Fitting an antibody to the protein component of ribonuclease P

The binder in this study covered a surface made of the target's N-terminal tail, its C-terminal helix, a second helical stretch and the nearby loops and strands. The target was the protein component of Haemophilus influenzae ribonuclease P, the enzyme that trims precursor tRNAs, and the binder was an antibody Fv. Nothing here was measured: every structure was predicted, and every binding outcome was inferred from those models.

Target sequence: MVKLNFSRELRLLTPIQFKNVFEQPFRASTPEITILARKNNLEHPRLGLTVAKKHLKRAHERNRIKRLVRESFRLSQHRLPAYDFVFVAKNGIGKLDNSAFAQILEKLWQRHIRLAQKS

Starting antibody: VH: EVQLVESGGVLVKPGGSLKLSCAASGFTFSFFFMSWVRQTPEKRLEWVATIYRTGNKKYYTDDVKGRFTVSRDNARNNLFLQMSHLRSEDTGIYYCSRGMSPHYADFWGRGTTLTVSS VL: DIQMTQSPTSLSVSVGETVTITCRISENVNNAVAWYQQKEGKSPQLLVYAASYLADGVPSRFSGSGSGTQYSLKINSLQSEDFGNYYCQHSYSNPHTFGGGTKVEIK

Folding the sequences together gives this model.
Amino acid sequence: MVKLNFSRELRLLTPIQFKNVFEQPFRASTPEITILARKNNLEHPRLGLTVAKKHLKRAHERNRIKRLVRESFRLSQHRLPAYDFVFVAKNGIGKLDNSAFAQILEKLWQRHIRLAQKS
Amino acid sequence: EVQLVESGGVLVKPGGSLKLSCAASGFTFSFFFMSWVRQTPEKRLEWVATIYRTGNKKYYTDDVKGRFTVSRDNARNNLFLQMSHLRSEDTGIYYCSRGMSPHYADFWGRGTTLTVSS
Amino acid sequence: DIQMTQSPTSLSVSVGETVTITCRISENVNNAVAWYQQKEGKSPQLLVYAASYLADGVPSRFSGSGSGTQYSLKINSLQSEDFGNYYCQHSYSNPHTFGGGTKVEIK
């Protein structure tokens, strides 16, 4: 059964898990967003999020970004490789509407998928 | 370059046993899900089995459960299909395939032909 | 088991024509659909995964679409190398089922 939930097992939860990705990541970026990735030893992808206050001062905007990324990942999980992904918000991210944000996320997912197929 | 080379397909009598092999090269084998798919003489494609990256999860189509076992050797980059109690309807070309997920096969081998006939 | 009905079973077309192949599925498969091409004497090759995403290296004249219980593969301006068999597959649940195939041949 292709389940589309975002369960705890799909999350990066510890600083060590994030650090592991940051050490030697594959990177896909736009000016507003970076998605880092590193192969994992699991049977599924995982997602970690970083949305620093310096990029989005208001909590509701940080929560909007987190919700949009989680939703995009949740719906994409069965086409994504078994990598640990870290979403990194950058300057300018708050100016993106939901449609533009979704388009950028899809472009970055596609870049990681293509890179993984060649590994 | 990515390669998947199946072998072991032969003529076997009904009730017989056979082990198919698939040798993988040109990619990090242990990072990919692997599957067996067969093509009947009528050109229908039938999913047979999928084995997850570590080999800890294995799934089969219903009509081969209890007769076929999929396995992998990640140290030697080999995928296997052990078959027993073979039937004429098992006749076909057997392909091994890989995927980044268990849902989509992004590369297929050349196939090996199994004929089950008296 | 989930039923997959692929239509048409065959097409006779000329180079440059637009082809649409449809896969009807007995239940919602959450876009867990792939399309494969098999040229004569060759193994299958992935064209489309997750209903609408082109596999790497697939020409843009191919596109996948659909949701729920109906999915389509479209070939715009068919080329001579596009003749062969096309199969849809769902991977929503076990068993992963293929459609019966569509033979696309030269008119």

Residues are numbered sequentially along each chain, without an antibody numbering scheme. A script chose the mutations, and each variant was compared with the baseline, the best design up to that point.

The first variant paired heavy-chain S101->T with light-chain Y49->L. S101 had hydrogen-bonded to the backbone of target H78, while Y49 lay against target R79 and I113 and hydrogen-bonded to Q110. Predicted affinity held steady, and the baseline stayed. T101 rested against target R79, which L49 only grazed, so the new packing may have offset the lost contacts.

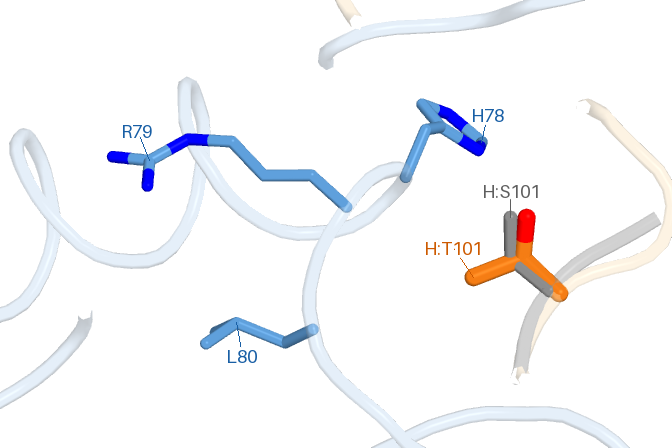
Heavy-chain S101->T beside target H78, R79 and L80, with the old side chain gray, the new one orange and target residues blue. Each close-up shows one of several predicted models, with close polar atoms joined by dashes; only those that persist from model to model count as bonds in the text.

Next, light-chain Y49->W changed that same tyrosine, alongside heavy-chain N56->Y at a position with no steady target contact. The calculation strongly disfavored the pair and could not place the antibody reliably. Both mutations added bulk, so crowding was plausible at either site.

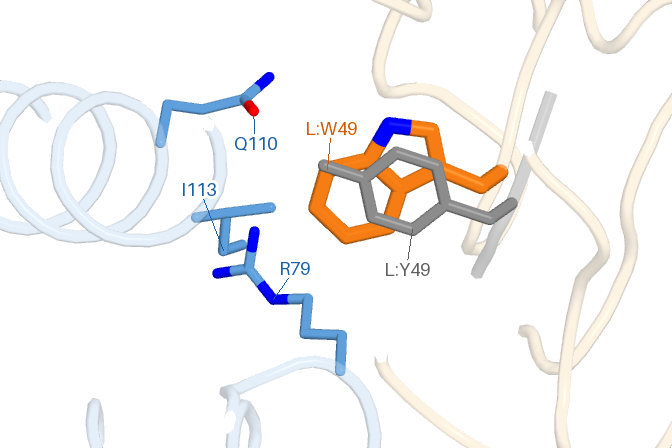
Light-chain Y49->W with target R79, Q110 and I113.

Heavy-chain T28->R and F32->Y came with light-chain Y92->D. T28 and F32 had just brushed target S119 and A116, respectively, whereas Y92 lay over target M1 and V2 and shared a backbone hydrogen bond with V2. Predicted affinity fell sharply. With no dependable model of the complex, the loss could not be assigned to any one mutation.

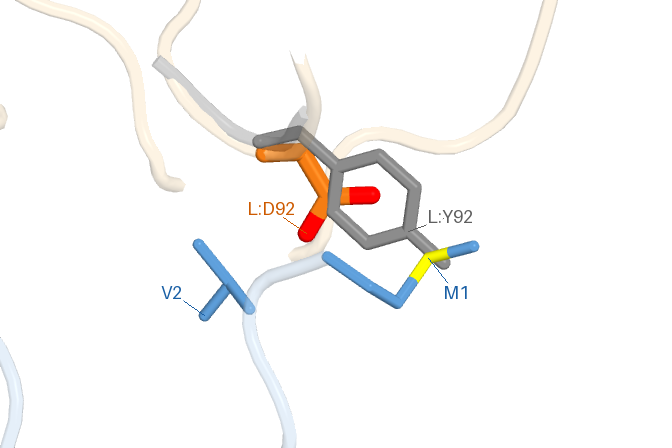
Light-chain Y92->D, laid onto the baseline pose, near target M1 and V2.

Another variant combined heavy-chain F31->I and M100->Y with light-chain Y53->R. F31 had touched target K39, M100 nestled among target P81, I113, A116 and Q117, and Y53 leaned on target R79. The modelled interface deteriorated badly, leaving the pose uncertain. A rigid ring may have fitted poorly in the methionine's niche, or the new arginine may have repelled target R79.

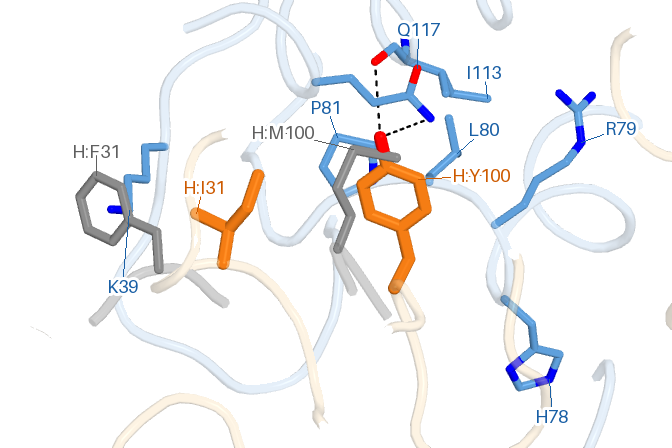
Heavy-chain M100->Y and F31->I among target K39, P81, I113 and Q117.

Heavy-chain T54->E, N56->K and S101->G followed. T54 had hydrogen-bonded to target E43 and S101 to the backbone of target H78, while N56 had no regular partner. This set was heavily disfavored by the calculation, and no trustworthy pose emerged. Placing a glutamate beside target E43 could have caused repulsion, and glycine may have loosened CDR-H3.

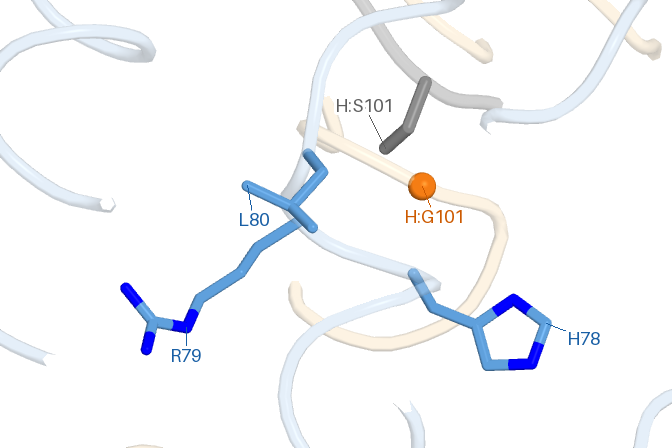
Heavy-chain S101->G near target H78, R79 and L80.

Heavy-chain F27->Y and Y104->D altered a ring that skimmed target S119 and one that rested on target R79. Predicted affinity dropped steeply, with no well-defined binding mode. Aspartate could in principle pair with arginine, but it may have been a poor substitute for a broad aromatic face.

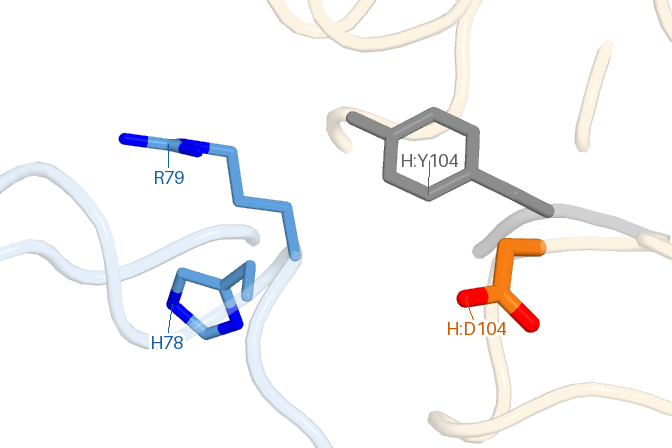
Heavy-chain Y104->D, laid onto the baseline pose, beside target H78 and R79.

In the heavy-chain pair Y52->L and R98->N, the tyrosine had lain against target E43 and the arginine had hydrogen-bonded to the backbone of target Q117. The calculation showed no clear preference, so the starting design remained the baseline. L52 still touched target E43, and N98 lost contact. Heavy-chain K57 gained a salt bridge and Y59 a hydrogen bond to target E43, perhaps compensating.

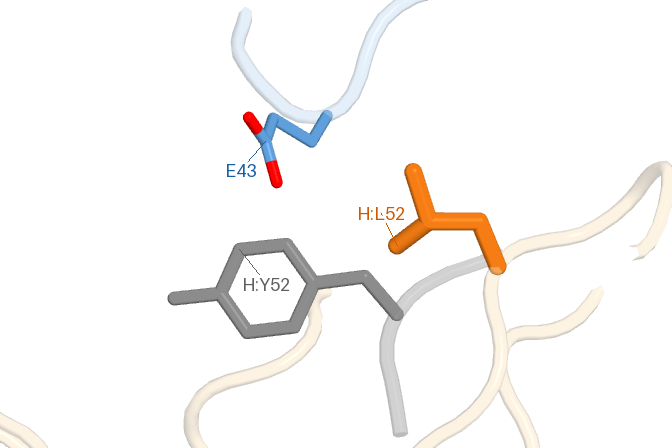
Heavy-chain Y52->L next to target E43.

Then came heavy-chain R53->K and P102->I. R53 had hydrogen-bonded to target N40, L42 and E43 and touched A82, while P102 made no lasting contact. The modelled interface improved, and both mutations entered the baseline. K53 hydrogen-bonded to the backbones of target N40 and A82, I102 grazed target E43, and heavy-chain H103 reached target V2. Lysine's compact charged tip may have suited those backbone carbonyls, though removing proline could also have relaxed CDR-H3.

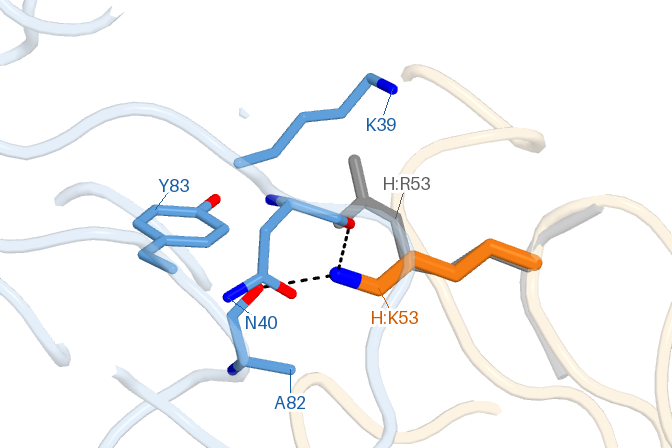
Heavy-chain R53->K with target K39, N40, A82 and Y83, the old binder laid onto the new pose.

Light-chain Y92->D returned, now with heavy-chain F31->Y. Y92 still covered target M1 and V2, and F31 sat against target F26, K39 and S119. Predicted affinity was essentially unchanged, and neither mutation was kept. Y31 preserved the ring's contacts, but D92 left the tail and merely brushed target H78. Other contacts with target V2 and I113 vanished too, so the contacts did not explain the tie.

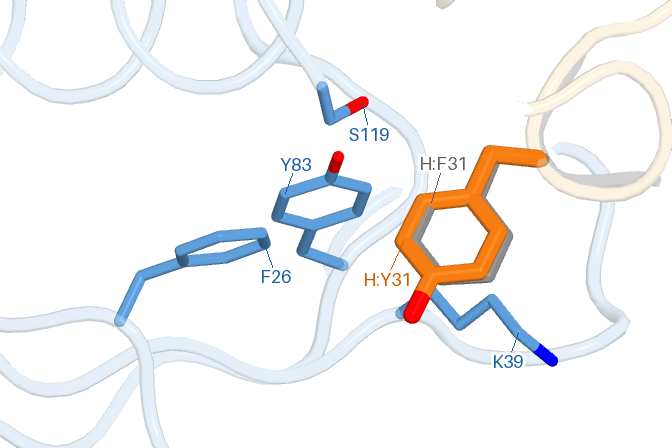
Heavy-chain F31->Y among target F26, K39, Y83 and S119.

Heavy-chain S30->D, Y52->T and M100->L were tested together. S30 had no steady contact, Y52 touched and hydrogen-bonded to target E43, and M100 filled its niche while sharing a backbone hydrogen bond with target A82. Predicted affinity rose, and all three were carried forward. D30 came close to target K39, a complementary charge, and L100 kept its predecessor's contacts apart from target I113. T52 stayed against target E43, which heavy-chain K57 and Y59 now also engaged. A smaller residue at 52 probably made room for them, as leucine had seemed to, although the credit could not be divided.

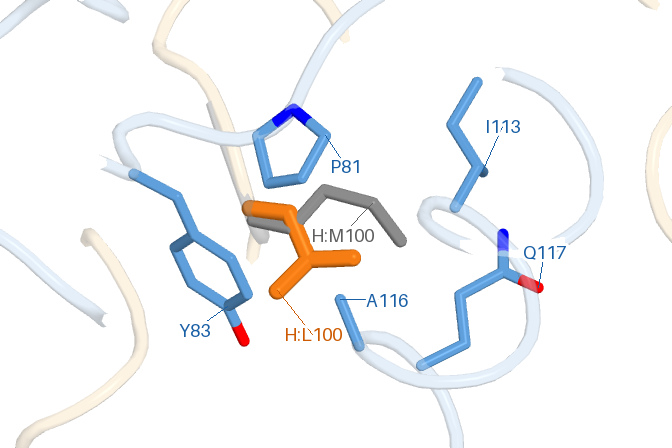
Heavy-chain M100->L with target P81, Y83, I113, A116 and Q117.

Heavy-chain R98->H and light-chain Y49->F changed the hydrogen-bond partners of target Q117 and Q110, with Y49 also touching target R79 and I113. The calculation disfavored this variant. H98 had no stable contact, and F49 retained only target R79. Each hydrogen bond had been lost before in a variant that broke even, so losing both at once may have been the problem.

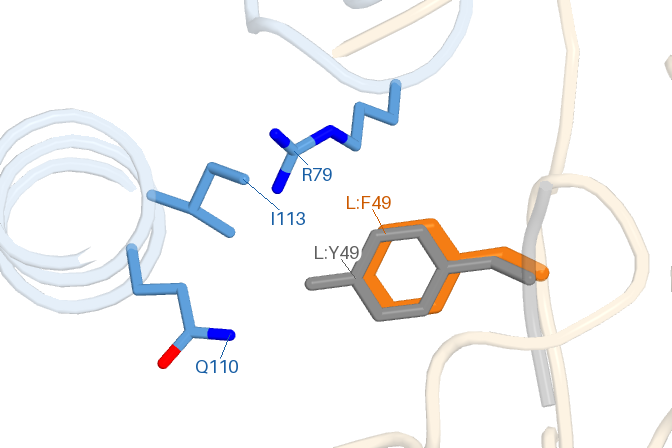
Light-chain Y49->F beside target R79, Q110 and I113.

Heavy-chain D30->Y and F33->K replaced an aspartate at the edge of target K39 and a ring lying on target E43 and A82. There was a large fall in predicted affinity. Y30 settled against target K39, but K33 found no steady partner, even with target E43 nearby. Heavy-chain K53 also lost its bond to target A82, suggesting that the ring had helped organize this patch.

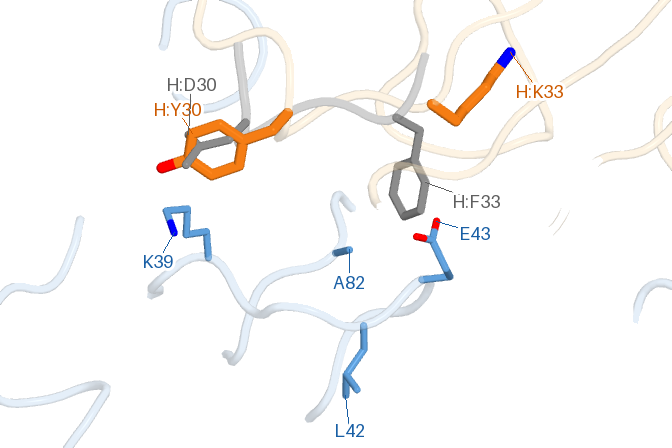
Heavy-chain F33->K and D30->Y with target K39, L42, E43 and A82.

Heavy-chain K53->I was paired with light-chain D56->Q. K53 had lain along target K39 and bonded to the backbones of N40 and A82, while D56 lightly touched target R114 and Q117. The modelled interface deteriorated severely. Q56 kept the same faint contacts, but I53 only skimmed target K39, N40 and N41, and hydrogen bonds to target Q110 and Q117 disappeared. The likelier cause was isoleucine, whose side chain cannot donate hydrogen bonds.

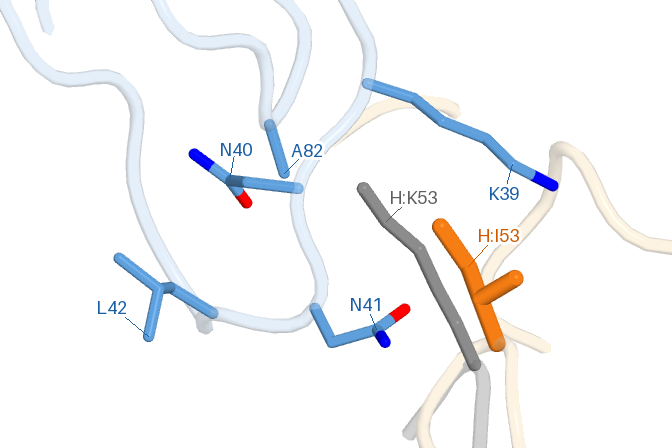
Heavy-chain K53->I near target K39, N40, N41, L42 and A82.

Heavy-chain G99->S, at a position without steady target contact, came with light-chain A32->I, where alanine touched target V2. The calculation favored the pair, making it the baseline. S99 still had no partner, while I32 spanned target V2 and H78. Heavy-chain K53 gained a hydrogen bond to target N40, though some contacts with target V2 and R79 were lost elsewhere. Isoleucine probably filled the space better, but serine may also have steadied the loop.

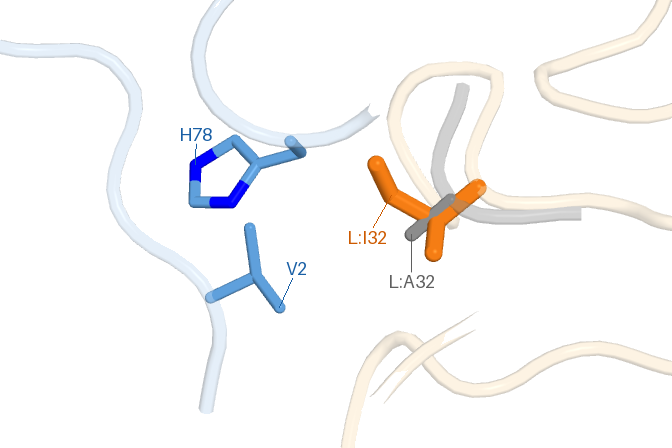
Light-chain A32->I with target V2 and H78.

That design was the best overall, with a confidently modelled interface and a predicted affinity far above the start. It carried heavy-chain S30->D, Y52->T, R53->K, G99->S, M100->L and P102->I, plus light-chain A32->I.

Final antibody: VH: EVQLVESGGVLVKPGGSLKLSCAASGFTFDFFFMSWVRQTPEKRLEWVATITKTGNKKYYTDDVKGRFTVSRDNARNNLFLQMSHLRSEDTGIYYCSRSLSIHYADFWGRGTTLTVSS VL: DIQMTQSPTSLSVSVGETVTITCRISENVNNIVAWYQQKEGKSPQLLVYAASYLADGVPSRFSGSGSGTQYSLKINSLQSEDFGNYYCQHSYSNPHTFGGGTKVEIK

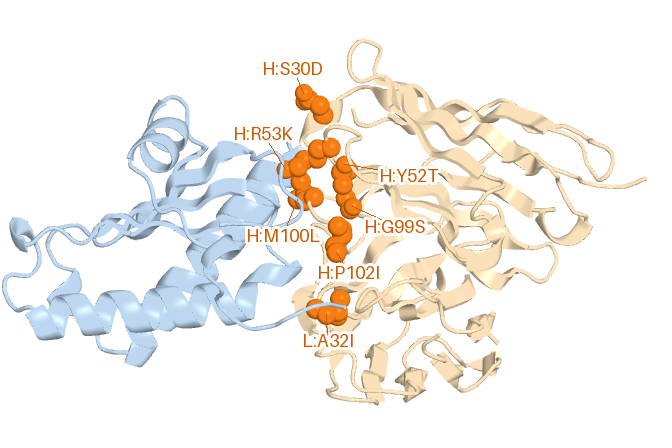
The final complex, with the target pale blue, the binder pale orange and side chains that differ from the start as orange spheres.

Every variant changed several residues, so lessons about single positions remain inferences. On the heavy chain, the predictions favored lysine at 53 for the backbones of target N40 and A82, and a small residue at 52 that let K57 and Y59 reach target E43. They favored an aliphatic side chain at heavy-chain 100 against target P81, A116 and Q117, and one at light-chain 32 between target V2 and H78. The best models kept aromatic rings at heavy-chain 31 by target F26 and K39, at heavy-chain 33 by target E43 and A82, and at heavy-chain 104 and light-chain 49 and 53 around target R79.

The predictions argued against swapping the rings at heavy-chain 33 and 104 or light-chain 53 for charges, placing a hydrophobe at heavy-chain 53, or putting an acid beside target E43. Larger rings at heavy-chain 100 or light-chain 49 also appeared only in disfavored variants, as did the combined replacement of heavy-chain R98 and light-chain Y49, which hydrogen-bonded to the target's C-terminal helix.